# Mutating a nanobody against an AlpA family regulator

The target is an AlpA family transcriptional regulator from Nannocystis, possibly a single domain of it.

Target sequence: MGWKPASASSALLRASEVAEWIGSTEAQVRNMRARAQLPPPVKIPGLGVRWLRSDLEKWLAQFGERH

Starting nanobody, numbered sequentially along the chain: QVQLQESGGGLVAAGGSLRLSCAASGNVDIINTMGWYRQAPGKERELVASILFNRFTDYADSVKGRFTISRDNAKNTVYLAMASLKPEDTAVYYCAASEELTGGGGRLPESLVDYWGQGTQVTVSS

Computed backbone of the complex, before any changes:
Amino acid sequence: MGWKPASASSALLRASEVAEWIGSTEAQVRNMRARAQLPPPVKIPGLGVRWLRSDLEKWLAQFGERH
Amino acid sequence: QVQLQESGGGLVAAGGSLRLSCAASGNVDIINTMGWYRQAPGKERELVASILFNRFTDYADSVKGRFTISRDNAKNTVYLAMASLKPEDTAVYYCAASEELTGGGGRLPESLVDYWGQGTQVTVSS
Repeated sequence: MGWKPASASSALLRASEVAEWIGSTEAQVRNMRARAQLPPPVKIPGLGVRWLRSDLEKWLAQFGERH
Repeated sequence: QVQLQESGGGLVAAGGSLRLSCAASGNVDIINTMGWYRQAPGKERELVASILFNRFTDYADSVKGRFTISRDNAKNTVYLAMASLKPEDTAVYYCAASEELTGGGGRLPESLVDYWGQGTQVTVSS
């Protein structure tokens, strides 16, 4: 049984969307990135820093109980 | 540095309810996991509930179904709603916080606690 965010359906997420998805704040997401506590983001020309949804899903699996 | 301040403790009759609050201040954006520990006289301090972000929660078996942990990240505050209180819930309740990401459903082991509150007494009378 996996965790599923209501608002994180796109393949690429900005910091604010990551925050909403995991139940954090954008400031906390920036702090986690700076401290290497998140999967590394990708840089998209013209869009800036984004996270792959698949990387975040793999990363989040380590925090939930497995079924 | 982070400071934690508990409130909401007190005396309540068995079967009653209380809501504890813990406000975090200082460098709060580094906190990933928060939780509640308790210590009754003559017993070891034990984890009651913890929450990673506002999402992954863990509870001691003895409080499951009666206690609910929640977190308001905008207020940097964690809550413990306690219902159906029993005399054995009598203890000093401590707010705890960690800079670490905690696995196992957000479980916060004592070895990972970075910041402690001063504690608030909960007394449940029969």

All structures and binding effects here are computed predictions, not measurements.

Round 1. Problem: Should F53P/G105E be avoided? Solution: Yes, predicted binding drops sharply, and no reliable complex emerges. In the starting design, the first template, F53 in CDR2 rests against target I22, S24, M32 and W59, while G105 in CDR3 forms a backbone hydrogen bond with target F63. Proline removes an aromatic ring and glutamate restricts a flexible backbone; either could be responsible.

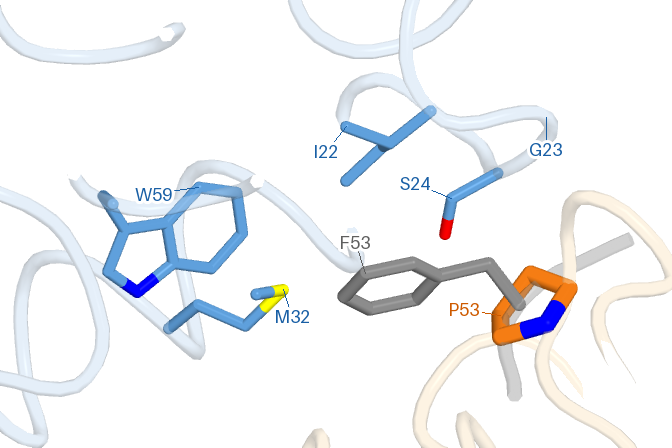
F53P near target I22, M32 and W59, with the old side chain gray, the new one orange and target residues blue. These views use one predicted model apiece and draw its polar contacts as dashes; the text counts only contacts that most of the models share.

Round 2. Problem: Is predicted binding worse or better with D29M/L101M? Solution: Worse. In CDR1, M29 keeps aspartate's contact with target A27 and adds packing and a backbone hydrogen bond to target N31. In CDR3, M101 meets target Q37, W59 and F63, as leucine does. Binder N32 also gains a hydrogen bond to target Q28, so the contacts leave the decline unexplained.

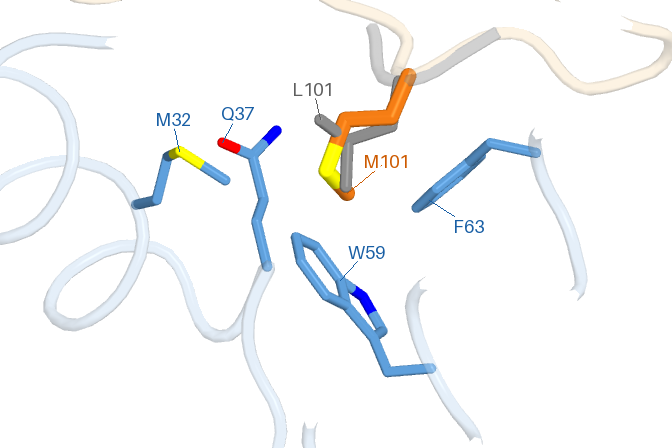
L101M beside target Q37, W59 and F63.

Round 3. Problem: Can I order F53M/R55M without expecting to lose binding? Solution: Yes, binding is predicted to hold steady, though the template stays. M53 retains target I22, M32 and W59 but loses S24, while M55 in CDR2 adds target L60 to arginine's contact with I22. Binder N54 shifts its backbone hydrogen bond from target G23 to I22, and binder N32 leaves target M32. Gains and losses may cancel.

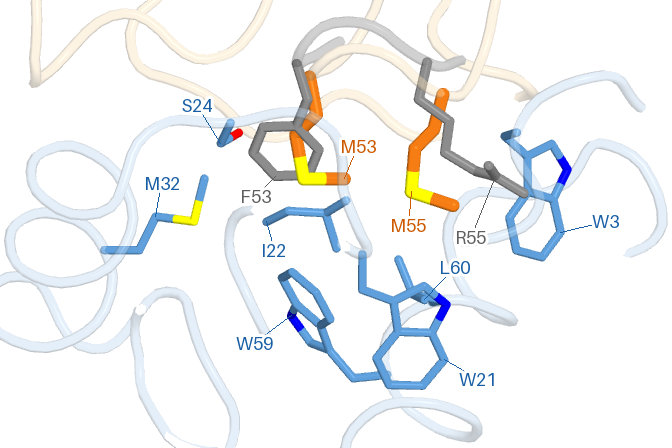
F53M/R55M among target I22, M32, W59 and L60.

Round 4. Problem: Tag the L52F/F56Y prediction as better, worse or tie. Solution: Worse by far, with no trustworthy pose. In the template's CDR2, L52 contacts target F63, and F56 lies against target L60, F63 and G64. A bulkier residue at 52 could crowd this greasy patch, or tyrosine's hydroxyl could lack a partner.

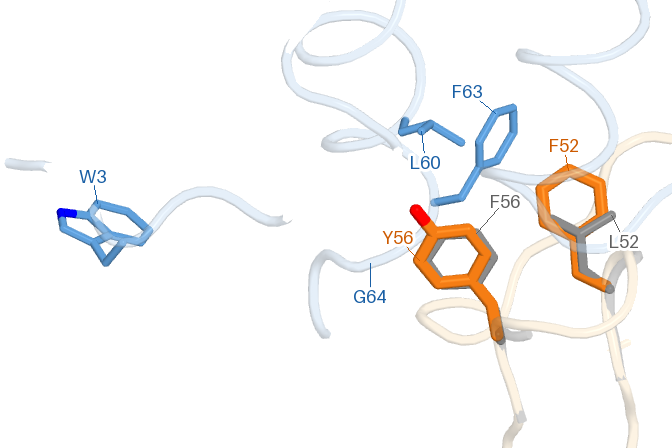
L52F/F56Y near target L60, F63 and G64.

Round 5. Problem: Should D29G/L101R be avoided? Solution: Yes, modelled binding falls steeply and the placement becomes uncertain. Glycine removes the side chain touching target A27. Arginine brings a charge to where leucine meets target Q37, W59 and F63, plausibly a poor match for that largely aromatic surface, although the pair obscures which mutation matters.

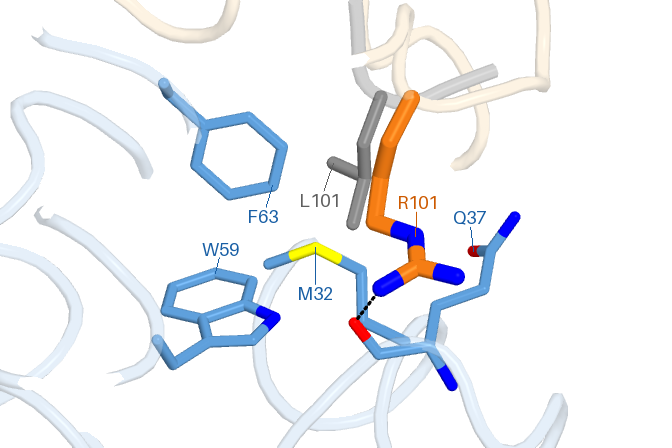
L101R beside target Q37, W59 and F63.

Round 6. Problem: Is predicted binding worse or better with L101G? Solution: Much worse, and the nanobody cannot be placed with confidence. This single mutation shows that position 101 matters. Glycine has no side chain to cover target Q37, W59 and F63, and it may also loosen CDR3.

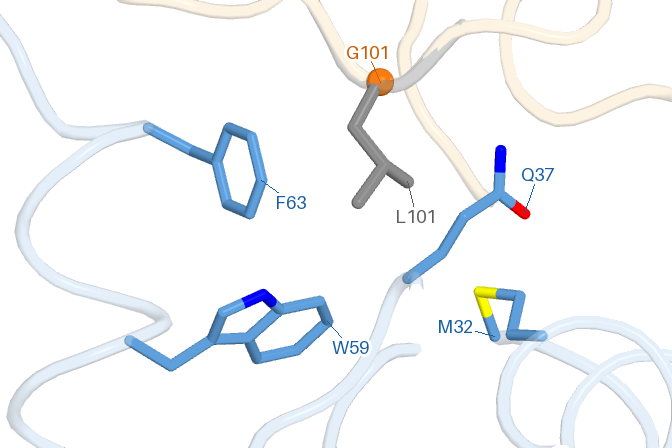
L101G near target M32, Q37, W59 and F63.

Round 7. Problem: Can I order R55Y/F56W without expecting to lose binding? Solution: Yes, predicted binding improves, and this becomes the template. Where R55 reaches only target I22, Y55 adds target G23 and R66, plus a backbone hydrogen bond with H67. W56 keeps target L60 and F63, gains I22 and R66, and hydrogen-bonds to the G64 backbone. Broad rings with polar groups seem suited to this meeting of helix and tail, though the credit is shared.

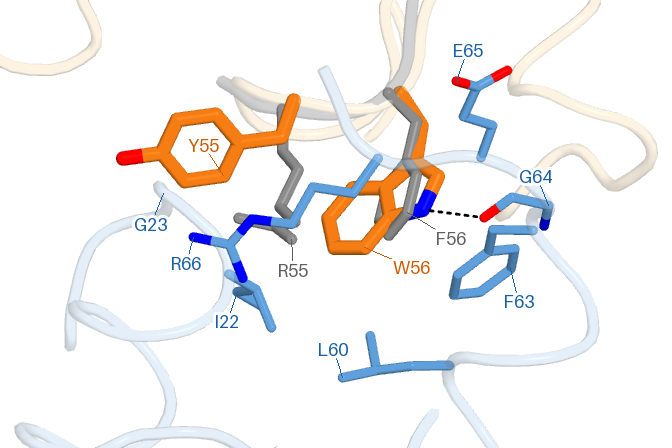
R55Y/F56W among target I22, L60, F63, G64 and R66.

Round 8. Problem: Tag the F53P/G105S prediction as better, worse or tie. Solution: Worse, by a wide margin and without a dependable pose. The template's F53 covers target I22, M32 and W59, and its G105 backbone bonds to target F63. Even with a small serine at 105, the result echoes round 1. That casts suspicion on proline, but both variants also give up the glycine.

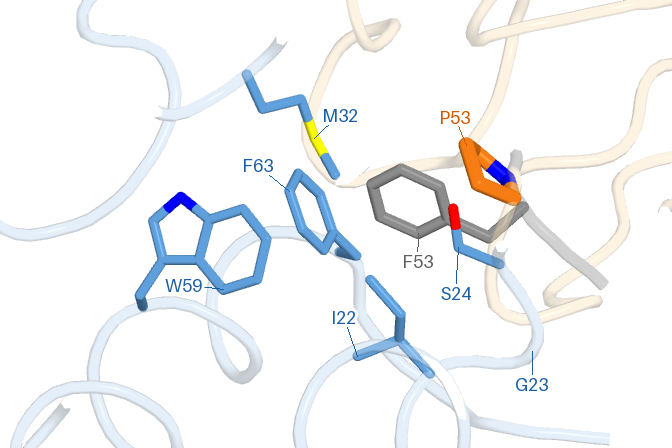
F53P laid onto the template's pose, near target I22, M32 and W59.

Round 9. Problem: Should W56H be avoided? Solution: Yes, computed binding drops heavily, leaving no credible complex. The template's W56 spans target I22, L60, F63 and R66 and bonds to the G64 backbone. Histidine can also donate a hydrogen bond, but it is smaller and more polar. Since phenylalanine serves here earlier, hydrophobic surface is probably what is missing.

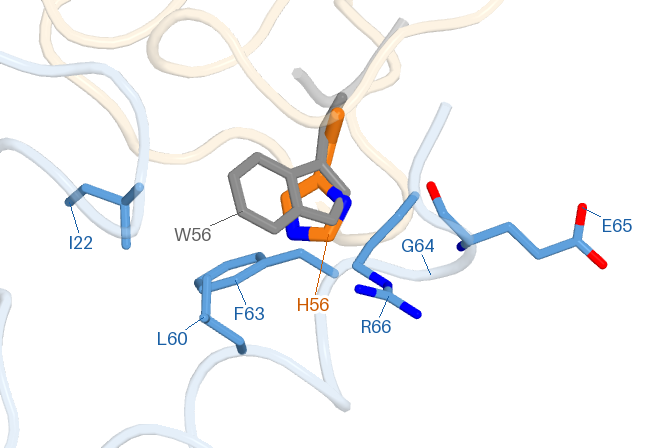
W56H amid target I22, L60, F63 and R66.

Round 10. Problem: Is predicted binding worse or better with I30S/L101P? Solution: Better, and both mutations enter the template. In CDR1, I30's backbone hydrogen bond to target R35 gives way to S30, which only grazes target N31 and R35. P101 keeps target Q37 but loses W59 and F63 in this model. Binder I31 gains a backbone hydrogen bond to target Q28, while binder N32 loses its bond to target Q37. The contacts hardly explain the gain; proline may stiffen CDR3 helpfully, but neither mutation is tested alone.

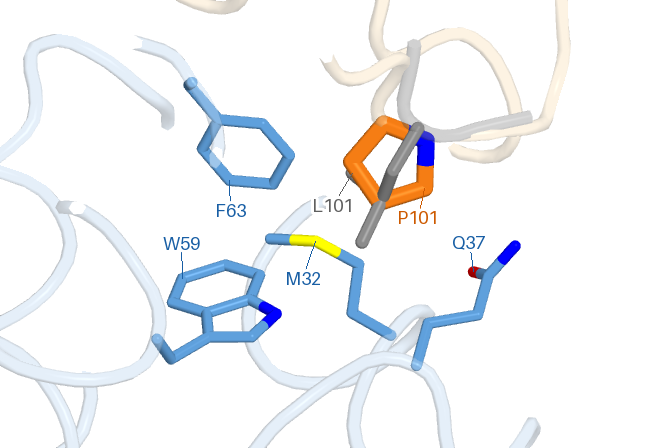
L101P beside target Q37, W59 and F63.

Round 11. Problem: Can I order P101N/G104Y without expecting to lose binding? Solution: No, a large loss is predicted, with no convincing pose. In the template, P101 touches target Q37, and G104 in CDR3 shares a backbone hydrogen bond with target Q62. Asparagine makes 101 polar and less constrained, while tyrosine may disturb a turn that depends on glycine.

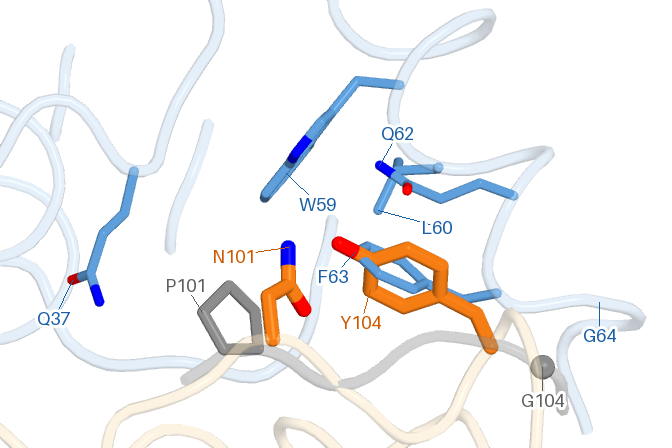
P101N/G104Y laid onto the template's pose, near target Q37, W59, Q62 and F63.

Round 12. Problem: Tag the S30L/F53M prediction as better, worse or tie. Solution: Worse, and greatly so. L30 settles against target N31 and R35, which serine only brushes, but M53 keeps just target I22 and S24, losing phenylalanine's hold on M32 and W59. In the tie of round 3, M53 retains both. Its fit may therefore depend on its surroundings, and L30 could contribute to the loss.

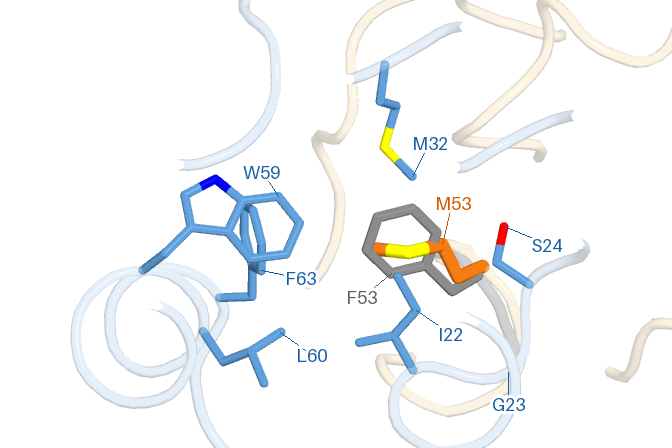
F53M near target I22, S24, M32 and W59.

Round 13. Problem: Should Y55A be avoided? Solution: Yes, predicted binding is far weaker. Alanine preserves the contact with target R66 and the backbone hydrogen bond with H67, but no longer reaches target I22 or G23. Arginine, methionine and tyrosine all reach I22, suggesting that position 55 needs a side chain long enough to cover it.

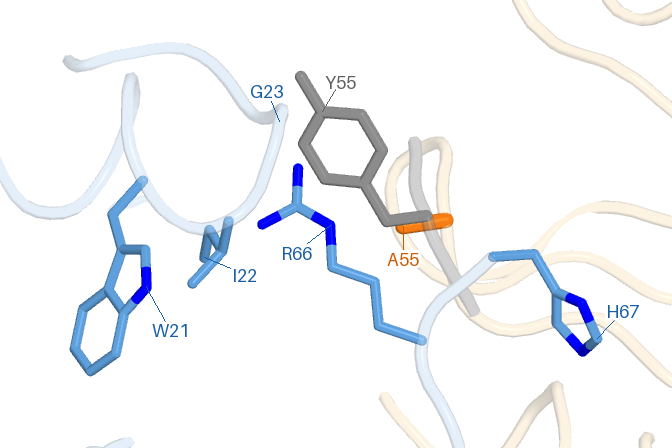
Y55A near target I22, G23, R66 and H67.

Round 14. Problem: Is predicted binding worse or better with D29N/G106D? Solution: Far worse, and the model finds no secure placement. The template's D29 touches target A27, while G106 in CDR3 only skims target F63. Such light contacts explain little. One mutation removes a negative charge; the other adds one and may distort the glycine-rich loop.

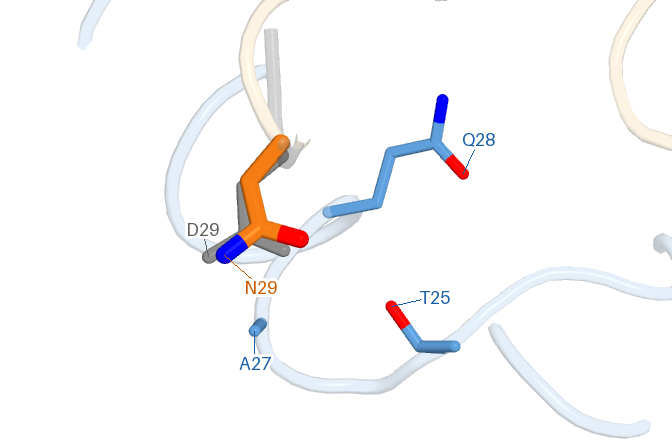
D29N near target T25, A27 and Q28.

Round 15. Problem: Can I order N54L without expecting to lose binding? Solution: Yes, binding is expected to improve, and the template takes this CDR2 mutation. Both residues lie against target G23 and form a backbone hydrogen bond with it, so the contacts do not reveal the cause. Leucine may simply be easier to shield from water than a polar amide.

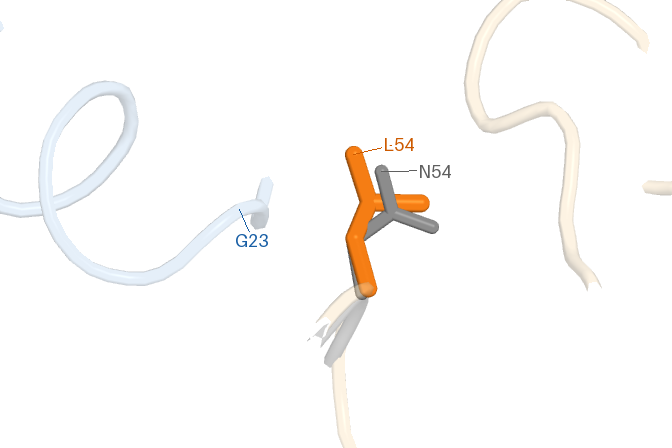
N54L beside target G23.

Round 16. Problem: Tag the L52M/F53L prediction as better, worse or tie. Solution: Worse, substantially. M52 keeps leucine's contact with target F63, but L53 holds only target I22, giving up S24, M32 and W59. Binder N32 regains its hydrogen bond to target Q37, without rescuing the design. As in round 12, lost coverage at 53 is the likelier cause, though it is not isolated.

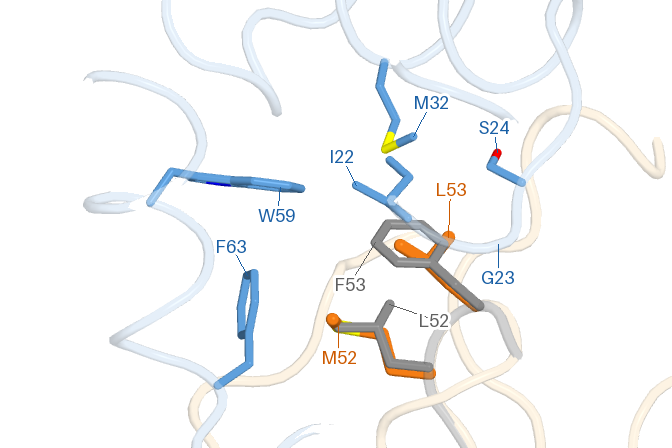
L52M/F53L among target I22, M32, W59 and F63.

Round 17. Problem: Should L52D/E99D be avoided? Solution: Yes, predicted binding plunges and no reliable pose remains. Aspartate at 52 puts a charge where leucine meets the nonpolar target F63. In CDR3, E99 lies against target R35, forms a salt bridge with it and makes a backbone hydrogen bond to target Q37. The shorter aspartate keeps the charge but may not reach the arginine.

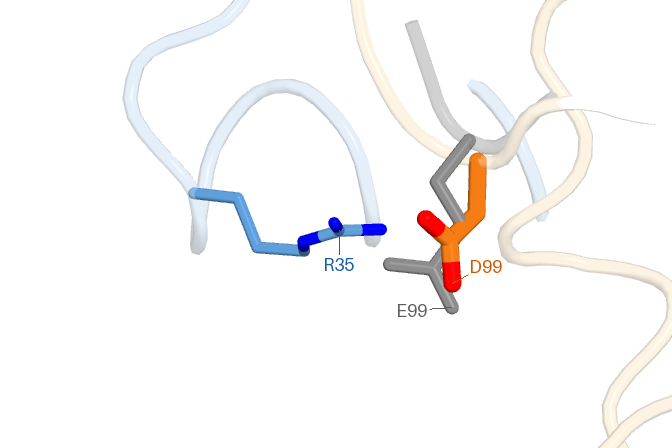
E99D laid onto the template's pose, beside target R35.

The best design comes from round 15 and carries I30S/N54L/R55Y/F56W/L101P. Its predicted binding is far better than the starting nanobody's, and its interface is modelled with confidence.

Final sequence: QVQLQESGGGLVAAGGSLRLSCAASGNVDSINTMGWYRQAPGKERELVASILFLYWTDYADSVKGRFTISRDNAKNTVYLAMASLKPEDTAVYYCAASEEPTGGGGRLPESLVDYWGQGTQVTVSS

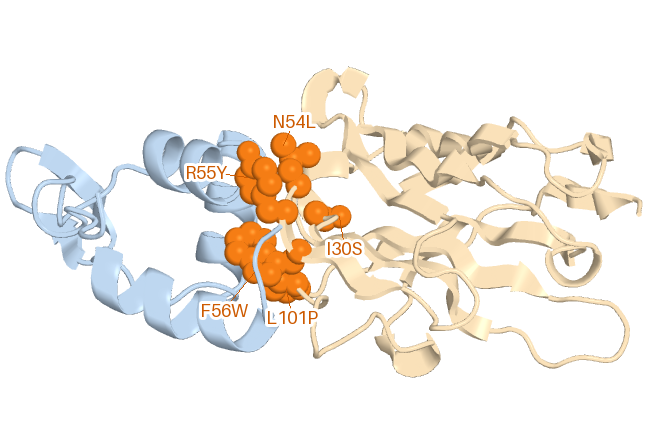
The final complex, with the target pale blue, the binder pale orange and side chains that differ from the start as orange spheres.

The predictions favor a binder that covers the target's hydrophobic patch of I22, M32, W59, L60 and F63, chiefly through CDR2. On the binder, that means phenylalanine at 53, a long side chain such as tyrosine at 55, tryptophan at 56, and leucines at 52 and 54. They also favor proline at 101 together with serine at 30; in the final model, P101 reaches target W59 and F63 as well as Q37.

Polar contacts complete the modelled interface. Binder E99 pairs with target R35, framework N73 bonds to the target G23 backbone, and the backbones of binder I31, L54, Y55 and G105 bond to target Q28, G23, H67 and F63, respectively.

The clearest predicted liabilities are alanine at 55, histidine at 56 and glycine at 101. Paired mutations also argue, less decisively, against replacing F53, shortening E99, putting charged or polar residues at 52 or 101, and substituting the glycines at 104 to 106.